Mutating a minibinder against a bacterial DUF3303 protein

A cysteine on one of its helices marks the site on the target, a bacterial DUF3303 domain-containing protein, possibly represented here by a single domain. Beside that helix run a β-strand and loops. The binder is a 93-residue miniprotein. Every structure and binding effect described here, however plausible, is a prediction and has not been measured.

Target sequence: MLYMVIEYFNAGAAAAIHRRDRGRQLPPGLEYVDSWVDLNYFRCFQLMRTDDPSLFDTWIQAWCDLGHFEIIPVRTSAEAAQHIADQL

Starting binder: GEEEVEVVEVGNLLIEKTKNRIVIYSNSAKGAENRADFVLKNYKKINPYQFRSKLKGLETYLKYSKSERAKKKVEKAIEALAERGEELLEEEQ

The predicted pose of the binder on its target:
Amino acid sequence: MLYMVIEYFNAGAAAAIHRRDRGRQLPPGLEYVDSWVDLNYFRCFQLMRTDDPSLFDTWIQAWCDLGHFEIIPVRTSAEAAQHIADQL
Amino acid sequence: GEEEVEVVEVGNLLIEKTKNRIVIYSNSAKGAENRADFVLKNYKKINPYQFRSKLKGLETYLKYSKSERAKKKVEKAIEALAERGEELLEEEQ
Repeated sequence: MLYMVIEYFNAGAAAAIHRRDRGRQLPPGLEYVDSWVDLNYFRCFQLMRTDDPSLFDTWIQAWCDLGHFEIIPVRTSAEAAQHIADQL
Repeated sequence: GEEEVEVVEVGNLLIEKTKNRIVIYSNSAKGAENRADFVLKNYKKINPYQFRSKLKGLETYLKYSKSERAKKKVEKAIEALAERGEELLEEEQ
């Protein structure tokens, strides 16, 4: 399943970006897809995939000193359209 | 009804669960101090997105964490945000 992970930086983006340049430290089963930093450099939108959302707890232990995280299950726009069409 | 909120502590994490999302904060005193330090240093310059996010994170730690170490600094940061909130309201006028 896809999850949009929104990272809210404690002290701005610089420390998080520098730590990520050294590697994302993902546990097995948690996949990074892509990410975008907002133009205020205040938060990052990070698309991830896993079948086991408890892996977010494992991953965030290493990163929670830099900010806090909001994890939202999502569908692609195509998947959402198909889901809505199936209910009509 | 209203959004139901469950908050649990798991290791160094405060995990806030709702029907639609999971929000994860550091429950460590260091993480809370980092959040508070940023606010105390920068509150006069933060934008409305930062204001809402920083306030939420500080209030969650203050309300739900069992650790007392960082709470005094978190309270000071919330007070600084109250001053910033008044400035943001004036900007709307």

At the start, the binder's third strand pairs with the target's strand through backbone hydrogen bonds, from binder I22 to target I71 and from binder I24 to target F69. Binder L13 rests on the helix bearing the target's C64, while the binder's first two helices meet the target's loops around N10 and F42. Each trial mutates the incumbent, the best design so far, and is compared with it.

The first trial, S53A, leaves computed binding about level. The serine, in the binder's second helix, lies against target Y8 and F42. Alanine keeps only Y8, and binder R35 slips off target N10. The hydroxyl seems dispensable, but removing it gains nothing, so serine stays.

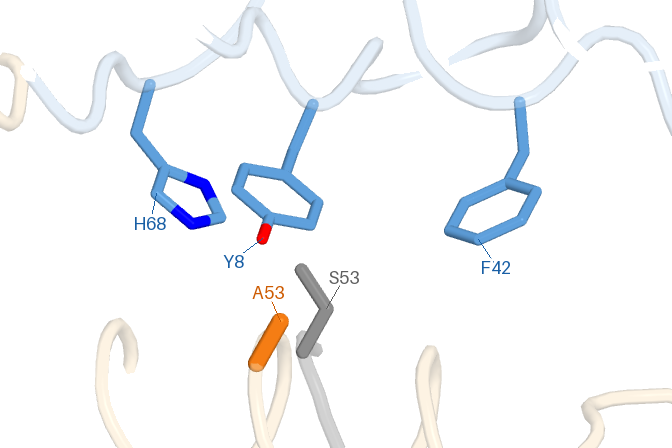
S53A near target Y8, F42 and H68, with the old side chain gray, the new one orange and target residues blue. The close-ups each come from a single predicted structure, whose polar contacts are dashed; the text counts only contacts that most of the models share.

With G11I, computed binding goes down. The loop glycine only grazes target Q61, and the mutant cannot be placed with confidence. The loop may need glycine's flexibility or small size.

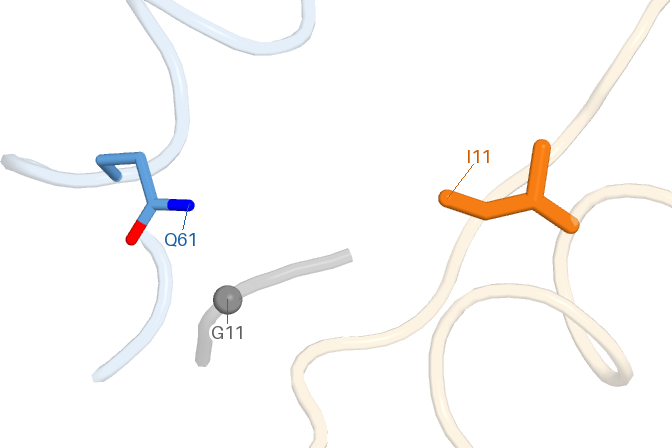
G11I, laid onto the earlier design's pose, beside target Q61.

K54H comes out ahead in the prediction and joins the incumbent. In the second helix, lysine lies against target N10 and hydrogen-bonds to the backbone of F9 and N10. Histidine keeps only the N10 contacts, while binder R35 gains hydrogen bonds to target N10 and H68. The benefit may be indirect, with the shorter side chain letting R35 settle.

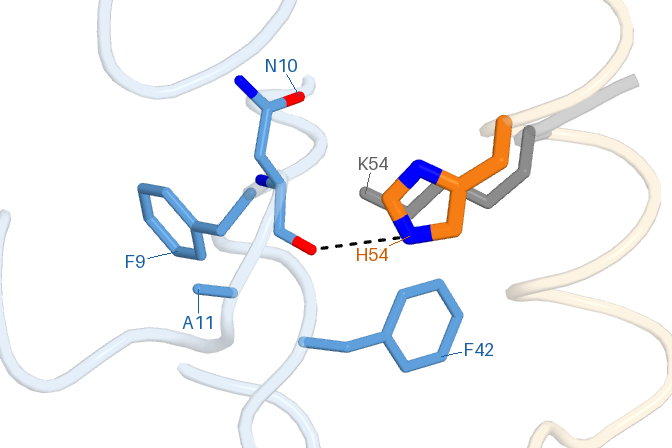
K54H with target F9, N10, A11 and F42.

Y25R sends computed binding down. Arginine, like tyrosine, reaches from the third strand to target H68, but binder R35 loses its packing on N10 and its hydrogen bond to H68, and binder L13 leaves target I60. A flexible cation near R35 is probably a poor substitute for an aromatic ring.

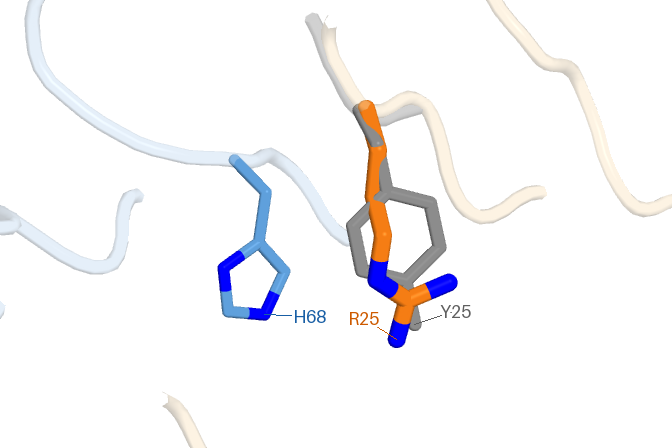
Y25R beside target H68.

The pair R21E+I22A falls behind in the prediction, with no reliable pose. In the incumbent's third strand, R21 forms a salt bridge with target E70 and I22 bonds to the backbone of I71. Glutamate would put like charges together, and alanine favors strands less than isoleucine does. Either could be responsible.

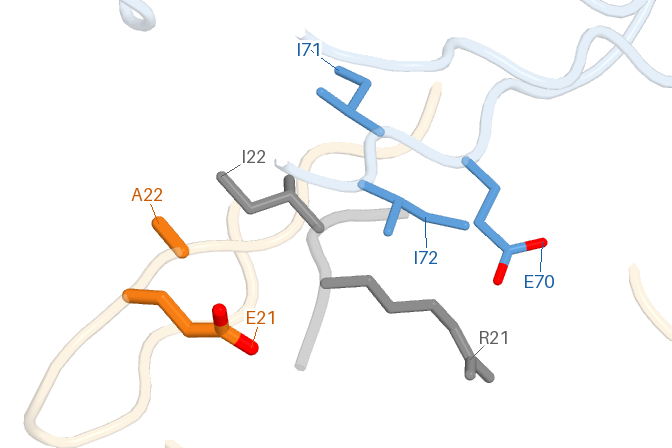
R21E+I22A, laid onto the earlier design's pose, with target E70, I71 and I72.

Computed binding drops with G31R. This glycine in the first helix sits just within reach of target N10 and D65. Arginine might seem a natural partner for the aspartate, but the mutant's placement is uncertain, perhaps because so long a side chain lacks room.

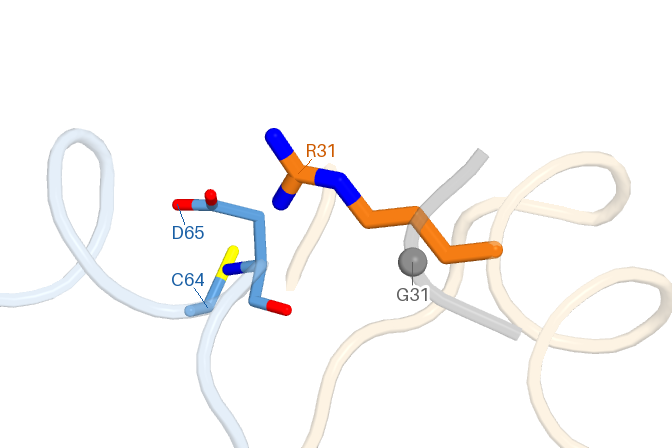
G31R near target C64 and D65.

Y25F+Y49D raises computed binding, and both mutations are carried forward. Phenylalanine preserves the ring against target H68. In the second helix, tyrosine lay against target F42 and R43; aspartate keeps the F42 contact and forms a salt bridge with R43. That charge pair is a plausible source of the gain, although neither mutation is tested alone. Binder H54 meanwhile loses its contacts with target N10.

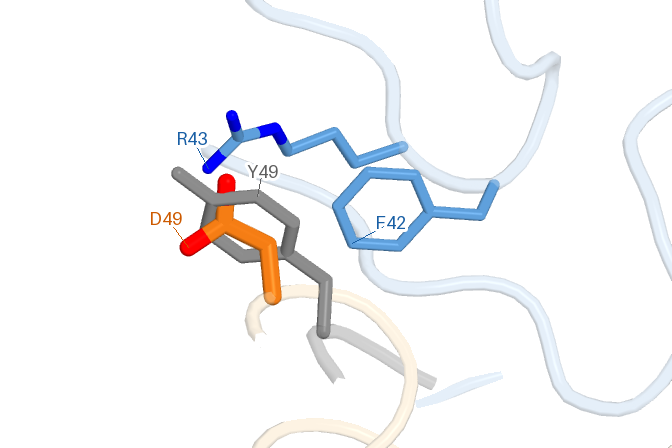
Y49D with target F42 and R43.

F38Y+Q50E makes little difference to the prediction, and the incumbent stands. The ring in the first helix still meets target A11, and glutamate in the second helix meets F42 as glutamine did. Binder H54 touches target N10 again, but neither the new hydroxyl nor the new charge finds a polar partner on the target.

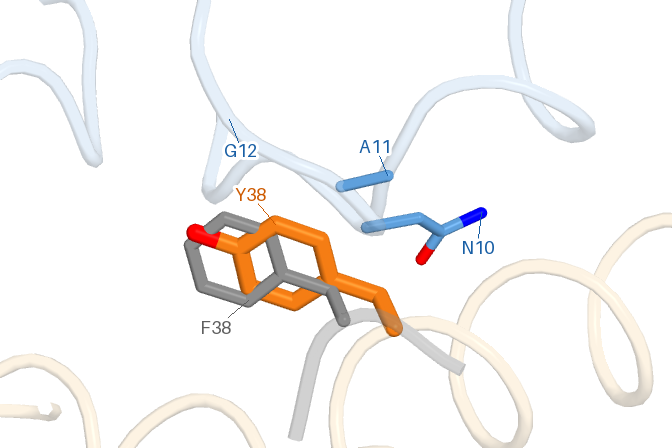
F38Y with target N10, A11 and G12.

N12L comes out far behind in the prediction. The loop asparagine only brushes target C64, and leucine brushes Q61 and C64, while binder F38 and H54 gain contact with target N10. These contacts do not explain the loss. Asparagine may support a turn shape that leucine adopts poorly.

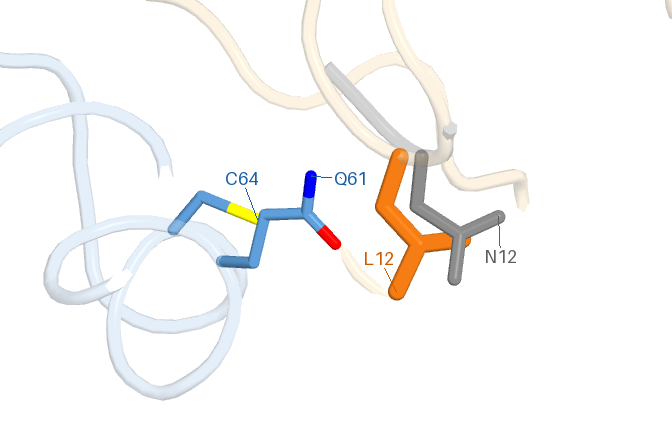
N12L beside target Q61 and C64.

Under G31A, computed binding goes up, and alanine enters the incumbent. The glycine, which in the preceding incumbent makes a backbone hydrogen bond to target N10, gives way to a methyl group resting on D65. Alanine also generally stabilizes helices. Given the result with arginine, this looks like a space for one small group.

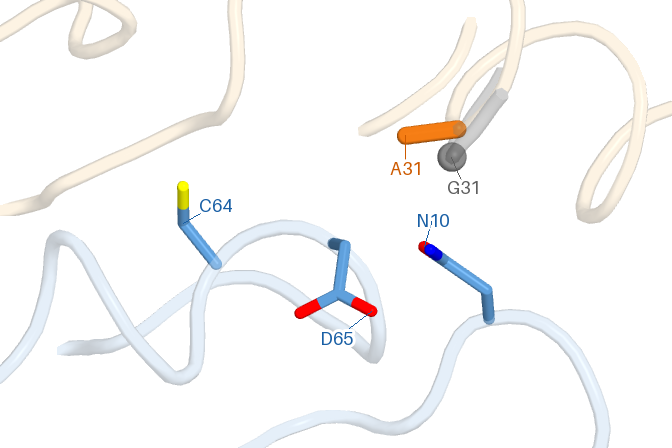
G31A with target N10, C64 and D65.

L13H brings a steep fall in computed binding. From the second strand, leucine covers D57, I60, Q61 and C64 on the target's helix, whereas histidine retains only Q61 and C64. A flat, polar ring probably cannot replace leucine's nonpolar fit against I60.

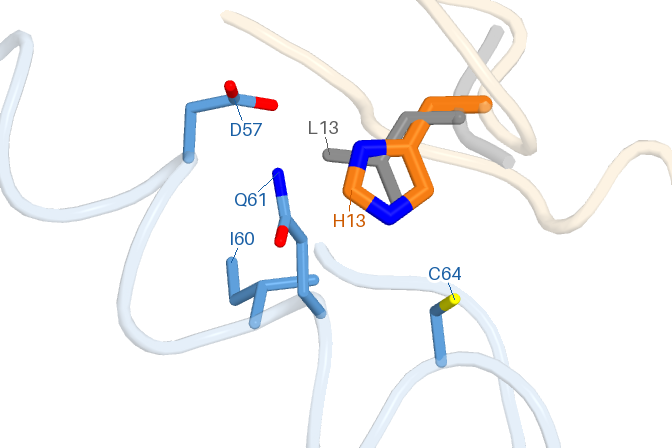
L13H against target D57, I60, Q61 and C64.

F38Y, now on its own, comes out about even in the prediction and is not kept. Either ring lies against target A11, so the hydroxyl appears to add nothing.

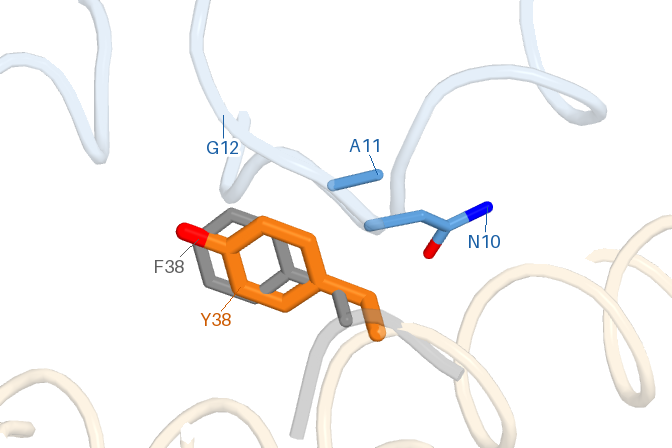
F38Y alone, with target N10, A11 and G12.

With I15M, the design comes out behind in the prediction. Isoleucine in the second strand scarcely reaches target D57. Methionine makes fuller contact, but binder R35 loses a hydrogen bond to the backbone of target Y8. Nonpolar contact with an aspartate may be poor compensation for giving up a β-branched strand residue.

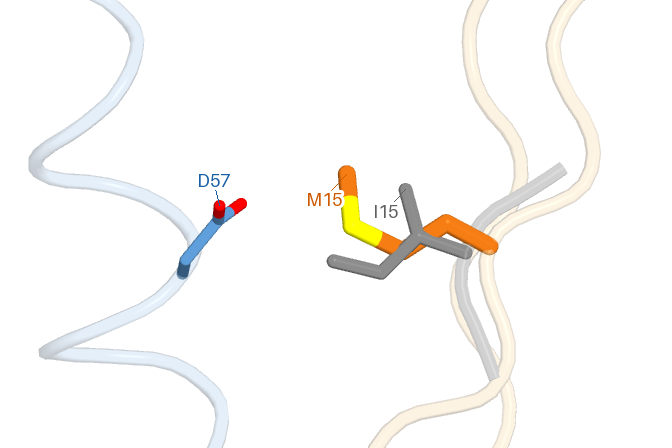
I15M beside target D57.

Computed binding also goes down with I24L. Leucine keeps the third strand's backbone bond to target F69 and its packing on I60 and I71, and it adds D57. The contacts offer no clear cause, though isoleucine's shape and preference for strands may matter.

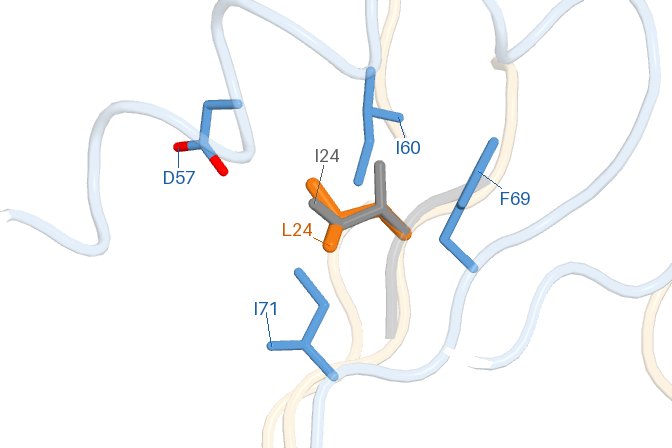
I24L with target D57, I60, F69 and I71.

I15G+F38L lands far behind in the prediction and yields no dependable pose. It removes the side chain near target D57 and the ring against target A11. Glycine could loosen the binder's sheet, and leucine could fit the target's loop less well, but their effects cannot be separated.

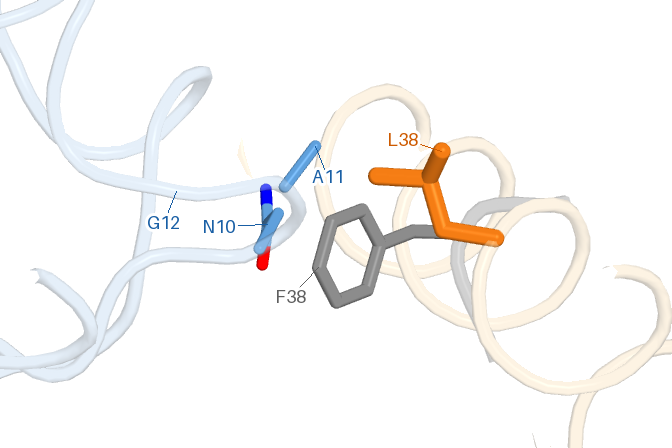
F38L, laid onto the earlier design's pose, with target N10, A11 and G12.

V10K lifts computed binding and is adopted. In the first strand, valine contributes a backbone hydrogen bond to target Q61. Lysine instead forms a salt bridge with target D57, and binder I24 now touches D57 too. An opposite charge seems to suit this aspartate better than added nonpolar contact alone.

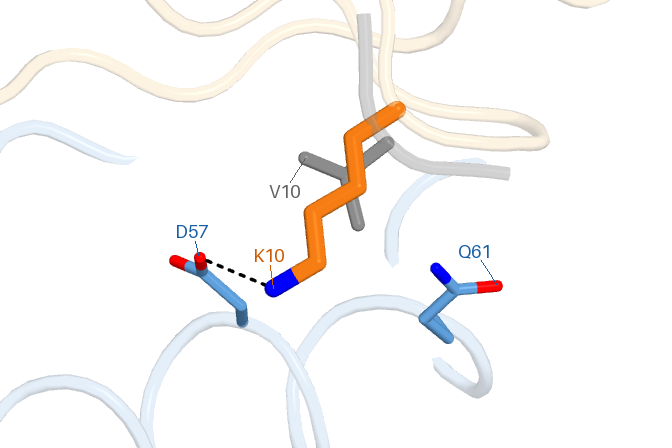
V10K with target D57 and Q61.

The best design overall carries V10K+Y25F+G31A+Y49D+K54H. It comes out far ahead of the start in the prediction, with a confidently modelled interface.

Final binder: GEEEVEVVEKGNLLIEKTKNRIVIFSNSAKAAENRADFVLKNYKKINPDQFRSHLKGLETYLKYSKSERAKKKVEKAIEALAERGEELLEEEQ

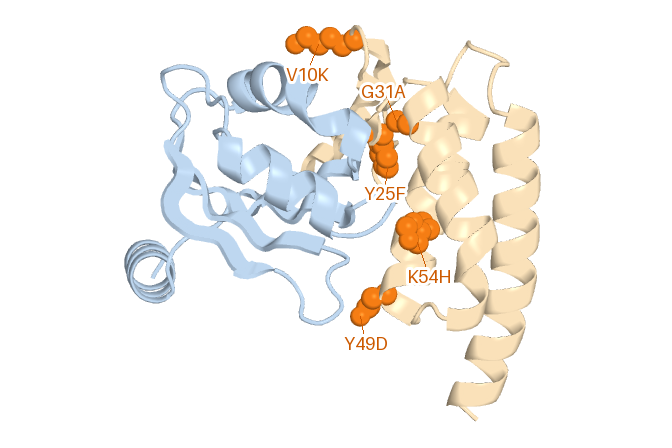
The final complex, with the target pale blue, the binder pale orange and side chains that differ from the start as orange spheres.

The predictions favor a binder that pairs its backbone with target F69 and I71 and covers the neighboring nonpolar surface, with leucine at binder position 13 over target I60 and C64 and isoleucine at 24 over I60 and I71. Around this core they favor complementary charges: binder K10 for target D57, R21 for E70 and D49 for R43, though only the lysine is tested alone. Aromatic rings at binder positions 25 and 38 face target H68 and A11, alanine at 31 fits against D65, and binder R35 hydrogen-bonds to Y8, N10 and H68. Histidine is preferred to lysine at binder position 54, although its direct contacts do not persist, while positions 50 and 53, near target F42, appear to tolerate conservative changes.

The predictions disfavor bulky nonpolar replacements for the binder's loop residues G11 and N12, a polar ring at 13, arginine at 25 or 31, and the tested departures from isoleucine at 15 and 24. Additional contacts alone are no assurance of better computed binding.